Biochemist: How does a binder grip a surface where greasy side chains lie among charged ones and exposed backbone? That is the problem at this site on the DUF982 domain-containing protein from Rhizobium sp. TH2.

The target sequence, possibly one domain of the protein, is MQVIETFWRKPITVRLQNSLQHTFHSLEDTIDFLEKEWPVKFGVHHRRALDLCRAAAKRMVATEAAREALISACLEANMPLVMNFPSSPQQPQPQVLP

The starting minibinder, 87 residues long, is SEYEMEKIKILLQNLYVVFQSFLKNEKIARVYAEISSVISNPEFPPKPYSPERLEKYKALLREALEAIEDVDAPSLDVLKDQIRAVV

Modelled complex:
């Protein structure tokens, strides 16, 4: 199977080390970013994220496993996760699932 | 210090987002509710900055570490290491 664009069900937004936000929308965009723009070389979680995202793009592993690996790589690189709240300050959601 | 408080703020925000995937674990859910209460305040971390407030937030991080210590997941493994470096 050729690599095809697969979109994350819930996009992942991080704050880059330059303070700008970056949102990962697809596995292909994620792989490109992991290969070309990652600020930490030779990180354990970076390597695992790259391997699992590539495998998920080939449908050899679940996208949830690739998502977990991407999140861990972002944390390893000190790129914190951005909380997505509505523009209003209320908190109506009782639970959130992956 | 202001640097230390900023690191704790980032950790609590990361814990909030990551813990949403682990809410079936009762220990995690309890700590998640506490973290949610803290970070939902628009003025978190509140000023003026004080050692007493810093220690209060470190205690919350220790609770989070205890809740996840026996849970094996890549995102939690990174967070465990980061919490240990601050507390």
């Amino acid at each position: 199977m050729q690599v095809i664009e697969t979109f994350w069900r819930k996009p992942i937004t991080v704050r880059l080390q330059n303070s700008l936000q970056h949102t990962f929308h697809s596995l292909e965009d994620t792989i490109d970013f992991l290969e070309k723009e990652w600020p930490v070389k030779f990180g354990v979680h970076h390597r695992r994220a790259l391997d699992l995202c590539r495998a998920a793009a080939k449908r050899m592993v679940a996208t949830e496993a690739a998502r977990e690996a991407l999140i861990s790589a972002c944390l390893e690189a000190n790129m914190p996760l951005v909380m997505n709240f509505p523009s209003s300050p209320q908190q109506p959601q009782p639970q959130v699932l992956p | 210090s202001e640097y230390e408080m900023e690191k704790i703020k980032i950790l609590l925000q990361n814990l909030y987002v990551v813990f949403q995937s682990f809410l079936k674990n009762e220990k995690i859910a309890r700590v998640y509710a506490e973290i949610s209460s803290v970070i939902s305040n628009p003025e978190f971390p509140p000023k003026p900055y004080s050692p007493e407030r810093l220690e209060k937030y470190k205690a919350l991080l220790r609770e989070a570490l205890e809740a996840i210590e026996d849970v094996d997941a890549p995102s939690l493994d990174v967070l465990k290491d980061q919490i240990r470096a601050v507390v």

Structural biologist: All the structures and binding changes here are computed predictions, not measurements. At the start, the binder's first helix lies against target Leu75, Pro80, Leu81 and Met83. Its second helix also reaches Met83, while its fourth meets target His45, Glu68, Ser72 and Leu75. Each step mutates the working design, meaning the best binder so far, and is judged against it.

Biochemist: What does Pro45Arg do, in a binder loop?

Structural biologist: Predicted binding is improved, and Arg45 enters the working design. Neither residue keeps a consistent hold on the target. The mutation frees the backbone from proline's ring and adds a positive charge, but the contacts don't explain the gain.

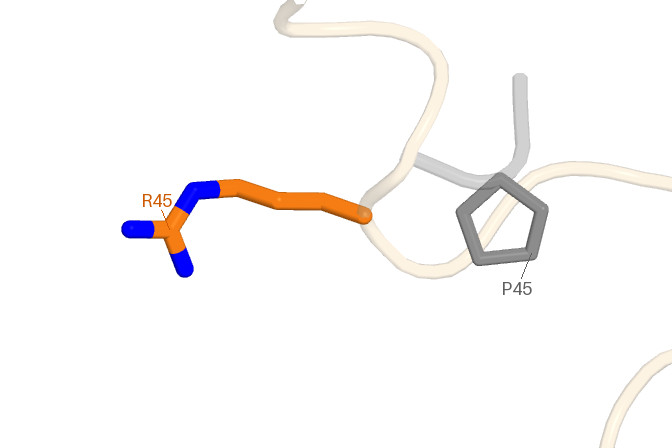
Pro45Arg, with the old binder overlaid on the new pose; close-ups show old side chains gray, new ones orange and target residues blue, though none is near enough here. Only one of the repeated predictions is pictured each time, with dashes for its possible hydrogen bonds; only those that persist from model to model count as bonds in the text.

Biochemist: What about Ile39Ala, Ala73Pro, Ser75Ala and Leu79Val together?

Structural biologist: Predicted affinity falls sharply, and the variant cannot be placed reliably on the target. Beforehand, binder Ile39 rests on target Met83 and loop residue Ala73 grazes target Glu68. In the fourth helix, Ser75 hydrogen-bonds to that glutamate and touches target Ile71, while Leu79 meets target Leu75. Trimming two hydrophobic side chains, removing a hydroxyl and stiffening a loop could each contribute.

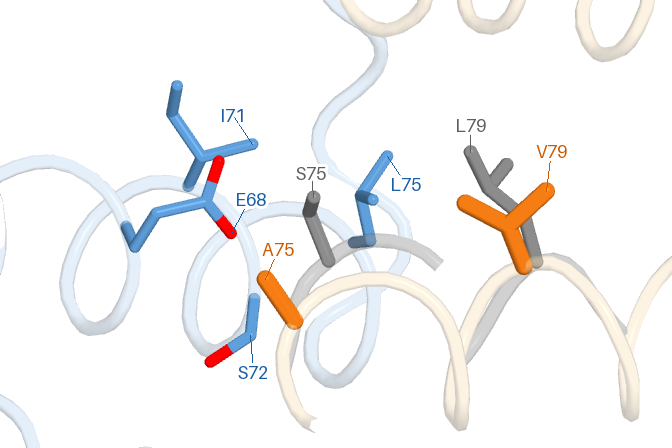
Ser75Ala and Leu79Val, overlaid on the earlier pose beside target Glu68, Ile71, Ser72 and Leu75.

Biochemist: And Gln13Val, Asn14Phe and Val17Pro in the first helix, with Val78Thr in the fourth?

Structural biologist: That scores far below the working design, with no dependable binding position. The three original first-helix residues cover target Leu75, Pro80, Leu81 and Met83, and binder Val78 sits against target His45, Ser72 and Leu75. Proline tends to disrupt a helix and threonine makes a greasy contact more polar, but this step cannot apportion the blame.

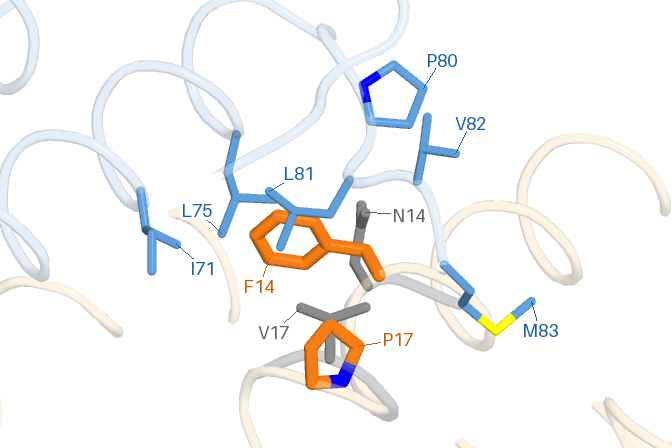
Asn14Phe and Val17Pro, overlaid on the earlier pose near target Leu75, Pro80, Leu81 and Met83.

Biochemist: How does Ile39Pro fare in the second helix?

Structural biologist: Predicted binding is reduced. Isoleucine nestles against target Met83, whereas proline makes no lasting contact. Losing that hydrophobic partnership is a likely cause, and proline may also disturb the helix, since it lacks the backbone NH used in helical hydrogen bonds.

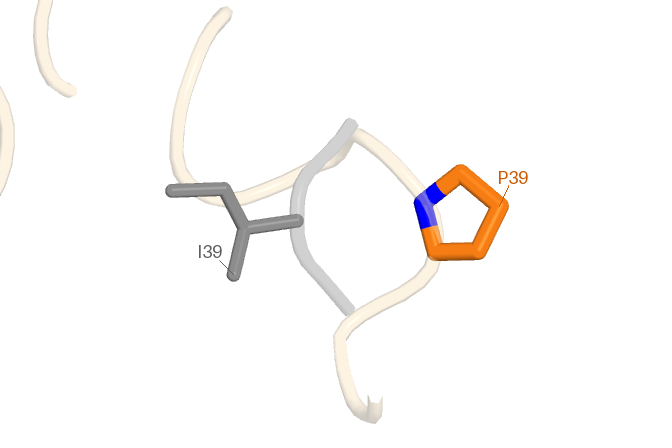
Ile39Pro, with the old binder overlaid on the new pose and no target residue near enough to draw.

Biochemist: What happens with Asn14Met alone?

Structural biologist: Predicted affinity falls steeply. Binder Asn14 fits against target Leu75 and Pro80 and hydrogen-bonds to the backbone of Leu81; with methionine, the binder's placement becomes uncertain. The neighbourhood looks greasy, but a backbone group covered by an interface still needs a polar partner, which methionine probably cannot supply.

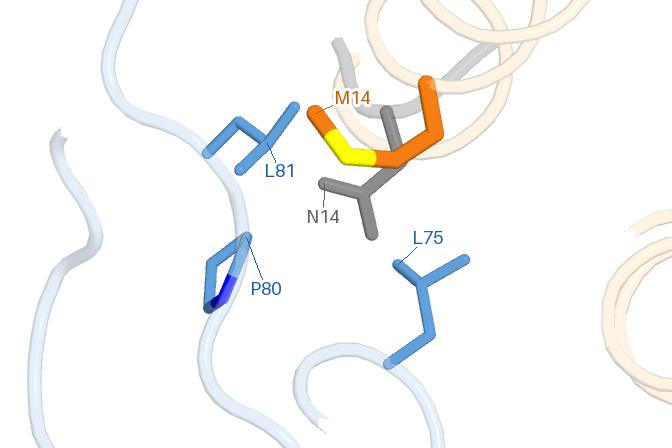
Asn14Met beside target Leu75, Pro80 and Leu81.

Biochemist: And Pro74Tyr, where the fourth helix begins?

Structural biologist: It scores below the working design. Proline leans on target Glu68. Tyrosine reaches target Arg48, Leu52, Glu68 and Ala69, with a backbone hydrogen bond to Ser72, but the binder shifts position. My inference is that accommodating the large ring compromises the overall fit, so extra contacts need not mean a better interface.

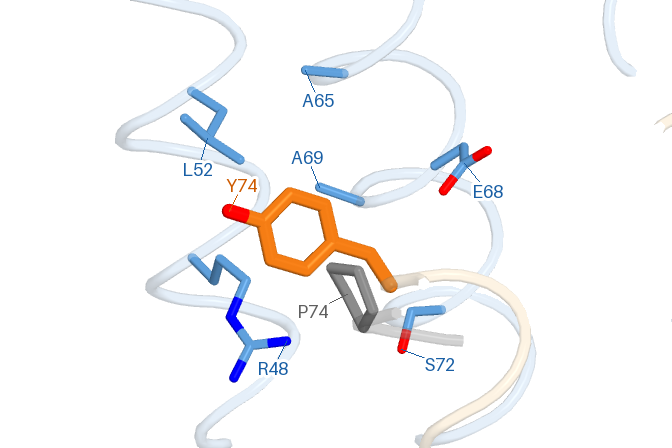
Pro74Tyr among target Arg48, Leu52, Glu68, Ala69 and Ser72.

Biochemist: What comes of Ile8Val, Lys9Arg, Gln20Glu and Ser21Met, all in the first helix?

Structural biologist: Predicted affinity rises, and all four join the working design. None of the old residues engages the target consistently, nor do the new Val8 and Arg9. Glu20, however, forms a salt bridge with target Lys10, and Met21 lies against target Glu68 and Ile71. Elsewhere, binder Ser75 gains packing against target Glu68 and Ser72, while binder Val78 loses touch with Ser72. The charge pair and methionine's longer nonpolar reach are plausible contributors, though neither is isolated here.

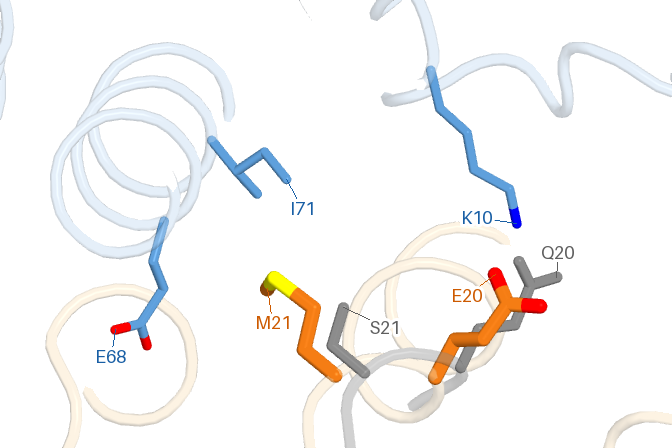
Ser21Met and Gln20Glu with target Lys10, Glu68 and Ile71.

Biochemist: What does Glu6Asp do, earlier in that helix?

Structural biologist: Predicted binding is essentially unchanged, so Glu6 stays. Aspartate keeps the charge on a shorter side chain, and neither has a stable target contact. Binder Val17 picks up target Met83 and binder Val78 regains target Ser72, without evident benefit.

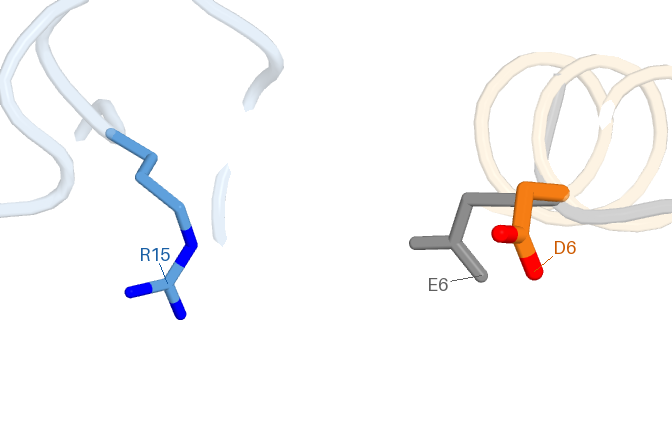
Glu6Asp and target Arg15.

Biochemist: How about Asn14Tyr?

Structural biologist: Predicted binding is greatly reduced, and no trustworthy arrangement of the complex emerges. Tyrosine can hydrogen-bond, but its hydroxyl lies beyond a bulky ring, probably unable to replace asparagine's bond to the target Leu81 backbone. Taken with methionine, this suggests the position needs both compactness and polarity.

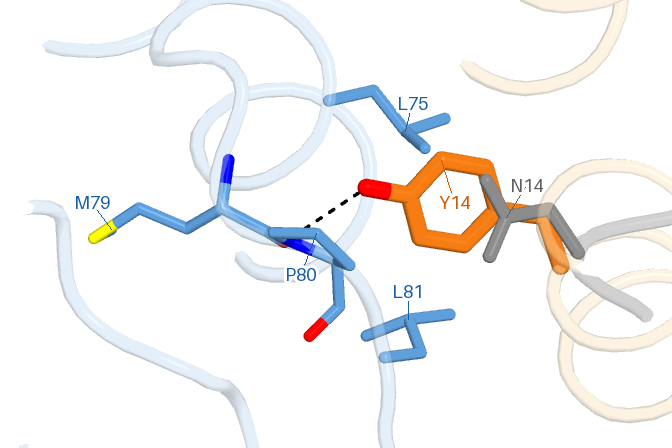
Asn14Tyr beside target Leu75, Met79, Pro80 and Leu81.

Biochemist: And Glu6Gln?

Structural biologist: Predicted affinity falls. Position 6 still has no regular partner, and the contacts gained elsewhere match those with aspartate, so they don't explain the difference. Since aspartate is tolerated, negative charge may matter, perhaps through longer-range attraction to target Arg15.

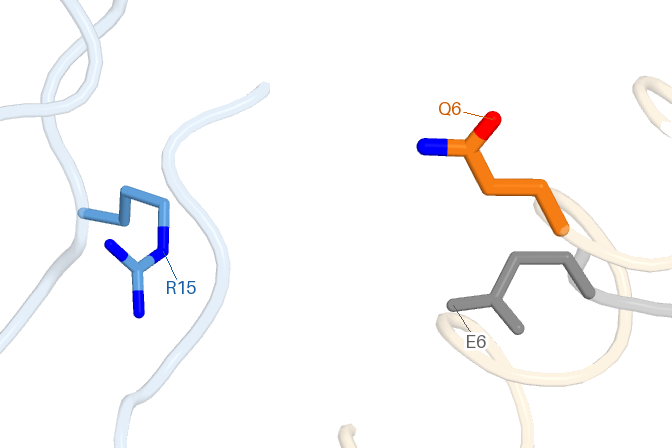
Glu6Gln and target Arg15.

Biochemist: What about Ser40Asn, in the second helix?

Structural biologist: It scores about level with the working design and is not kept. Serine has no persistent target contact, and asparagine only brushes target Phe85, apparently too lightly to matter.

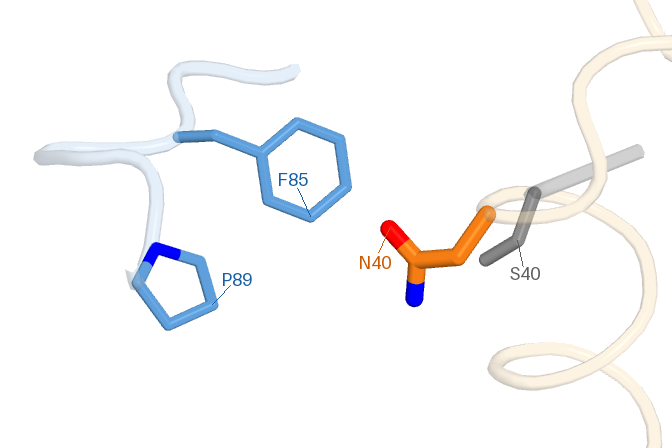
Ser40Asn near target Phe85 and Pro89.

Biochemist: How do Val17Trp, Val18Ile, Met21Phe and Val78Ser fare together?

Structural biologist: Predicted binding is reduced severely, leaving the binder's position unresolved. In the working design, Val17 meets target Leu81, Val18 skims target Ile71, Leu75 and Leu81, and Met21 covers target Glu68 and Ile71. Enlarging all three may crowd the first helix's face. Binder Val78, which touches target His45 and Leu75, becomes smaller and polar at the same time, so the cause remains open.

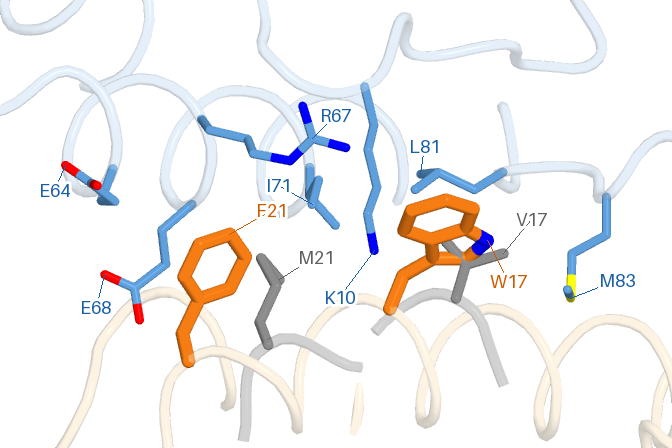
Met21Phe and Val17Trp with target Lys10, Arg67, Glu68, Ile71, Leu81 and Met83.

Biochemist: What happens with Pro74Glu?

Structural biologist: It scores far below the working design, where proline now rests against target Arg48 and Glu68. Glutamate makes a salt bridge with Arg48, a hydrogen bond to target His45 and a backbone hydrogen bond to Glu68, and packs against target His45 and Ser72. Yet the binder shifts again: its Ser75 trades packing for a backbone hydrogen bond with Ser72, and its Val17 gains target Met83. Both replacements move the binder, suggesting that compact, rigid proline helps seat this helix.

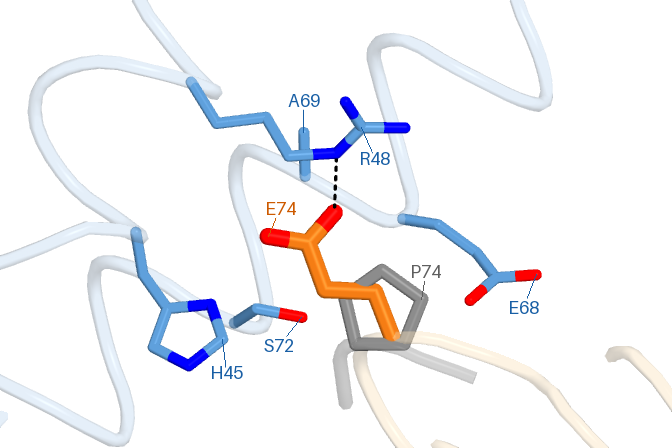
Pro74Glu among target His45, Arg48, Glu68 and Ser72.

Biochemist: And Glu20Lys, in the first helix?

Structural biologist: There is a large fall in predicted affinity. The salt bridge to target Lys10 disappears, and the new lysine finds no steady partner. Reversing the charge probably turns attraction into repulsion.

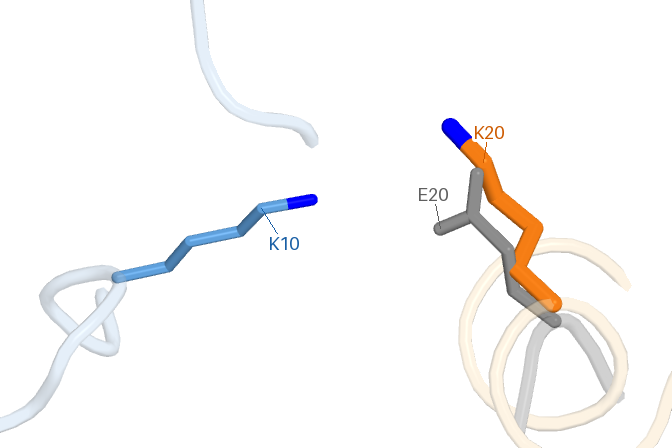
Glu20Lys and target Lys10.

Biochemist: What does Glu20Arg give?

Structural biologist: Predicted binding is strongly reduced. In place of the salt bridge, arginine puts a positive charge close to target Lys10. Binder Val17 gains target Met83, while binder Ser75 loses its packing against target Glu68. Both basic replacements point to a preference for negative charge here.

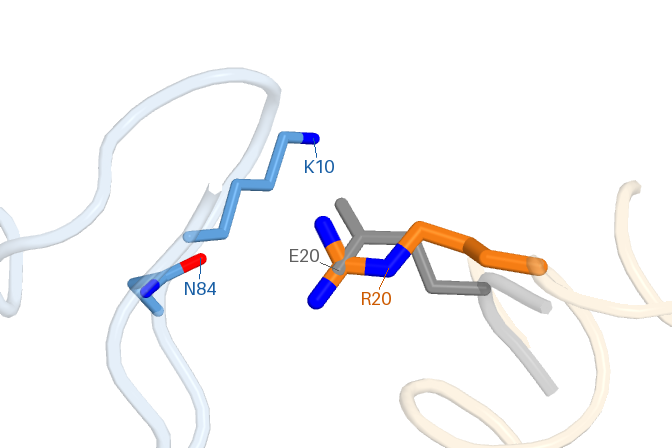
Glu20Arg with target Lys10 and Asn84.

Biochemist: What about Ile10Arg, Tyr16Glu, Arg45Tyr and Gln82His together?

Structural biologist: The variant scores far below the working design and has no credible docking position. Beforehand, binder Ile10 and Tyr16 in the first helix cover target Pro80 and Met83, respectively. Loop residue Arg45 grazes target Leu97, and Gln82 in the fourth helix hydrogen-bonds to the target Leu75 backbone. Putting charges against nonpolar groups is a plausible cost, but the four effects cannot be separated.

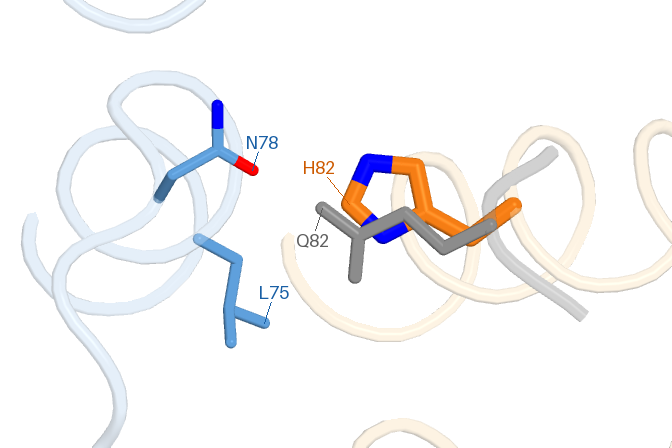
Gln82His beside target Leu75 and Asn78.

Biochemist: How does Val78Ser fare by itself?

Structural biologist: Predicted affinity falls a long way. Valine spans target His45 and Leu75, while serine retains only Leu75. Binder Asn14 moves its packing from target Leu75 to Leu81, binder Ser75 loses packing against target Ser72, and binder Gln82 loses its hydrogen bond, although Glu20 gains packing against target Lys10. A small polar side chain probably underfills this patch and unsettles its neighbours.

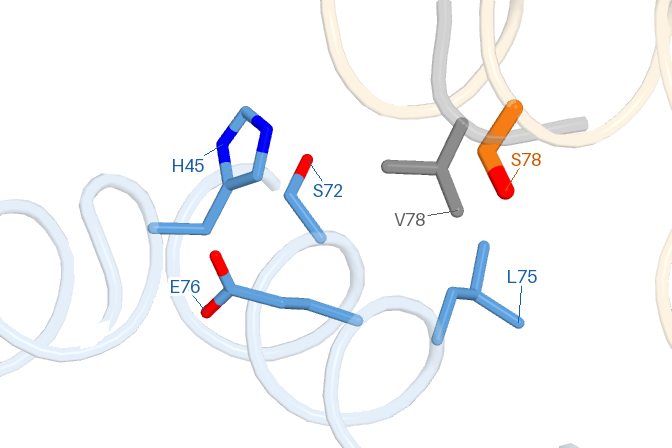
Val78Ser with target His45, Ser72, Leu75 and Glu76.

Biochemist: And Val78Ile?

Structural biologist: Predicted binding is improved, and Ile78 joins the working design. It keeps target His45 and Leu75 and also reaches Ser72. Isoleucine preserves valine's branched, nonpolar character with one more carbon, so it likely fills the space better. The gain comes even though binder Asn14 loses target Pro80 and binder Gln82 loses its bond to the Leu75 backbone.

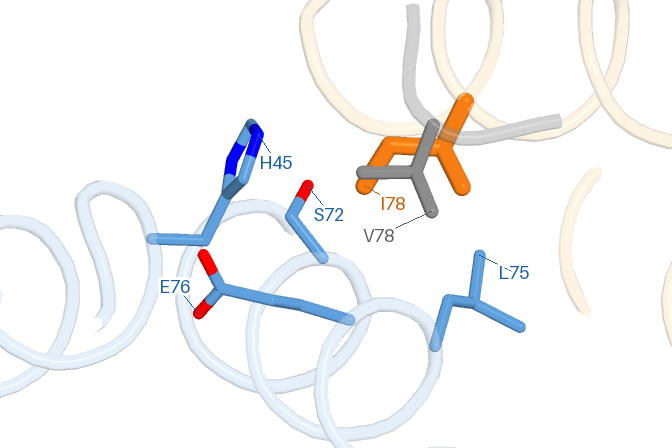
Val78Ile with target His45, Ser72, Leu75 and Glu76.

Biochemist: Which design is best overall?

Structural biologist: The one carrying Ile8Val, Lys9Arg, Gln20Glu, Ser21Met, Pro45Arg and Val78Ile. It scores far above the start, and its interface is predicted with confidence.

Its sequence is SEYEMEKVRILLQNLYVVFEMFLKNEKIARVYAEISSVISNPEFRPKPYSPERLEKYKALLREALEAIEDVDAPSLDILKDQIRAVV

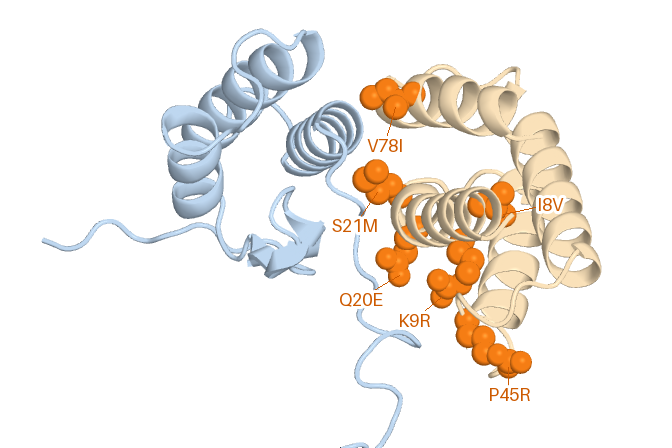
The whole final complex, with the target pale blue, the binder pale orange and side chains that differ from the start as orange spheres.

Biochemist: So what does this target want from a binder?

Structural biologist: The predictions favor hydrophobic packing with precisely placed polar groups. Single mutations give the clearest support for four binder positions: a compact amide at Asn14 for the target Leu81 backbone, an acid at Glu20 facing target Lys10, proline at 74 against target Arg48 and Glu68, and a branched hydrophobe at 78, preferably isoleucine, over target His45, Ser72 and Leu75.

The rest is less directly tested. Binder Ile10, Val17, Met21 and Leu79 offer nonpolar surface to target Pro80, Leu81, Ile71 and Leu75, respectively. Binder Gln13, Tyr16 and Ile39 surround target Met83, and the small, polar Ser75 hydrogen-bonds to target Glu68 and Ser72.

The predictions disfavor larger, greasier residues at binder position 14, positive charge at 20, proline at 39, serine at 78 and neutralizing the acid at 6. They also disfavor replacements at 74 that add contacts while shifting the binder from its seat.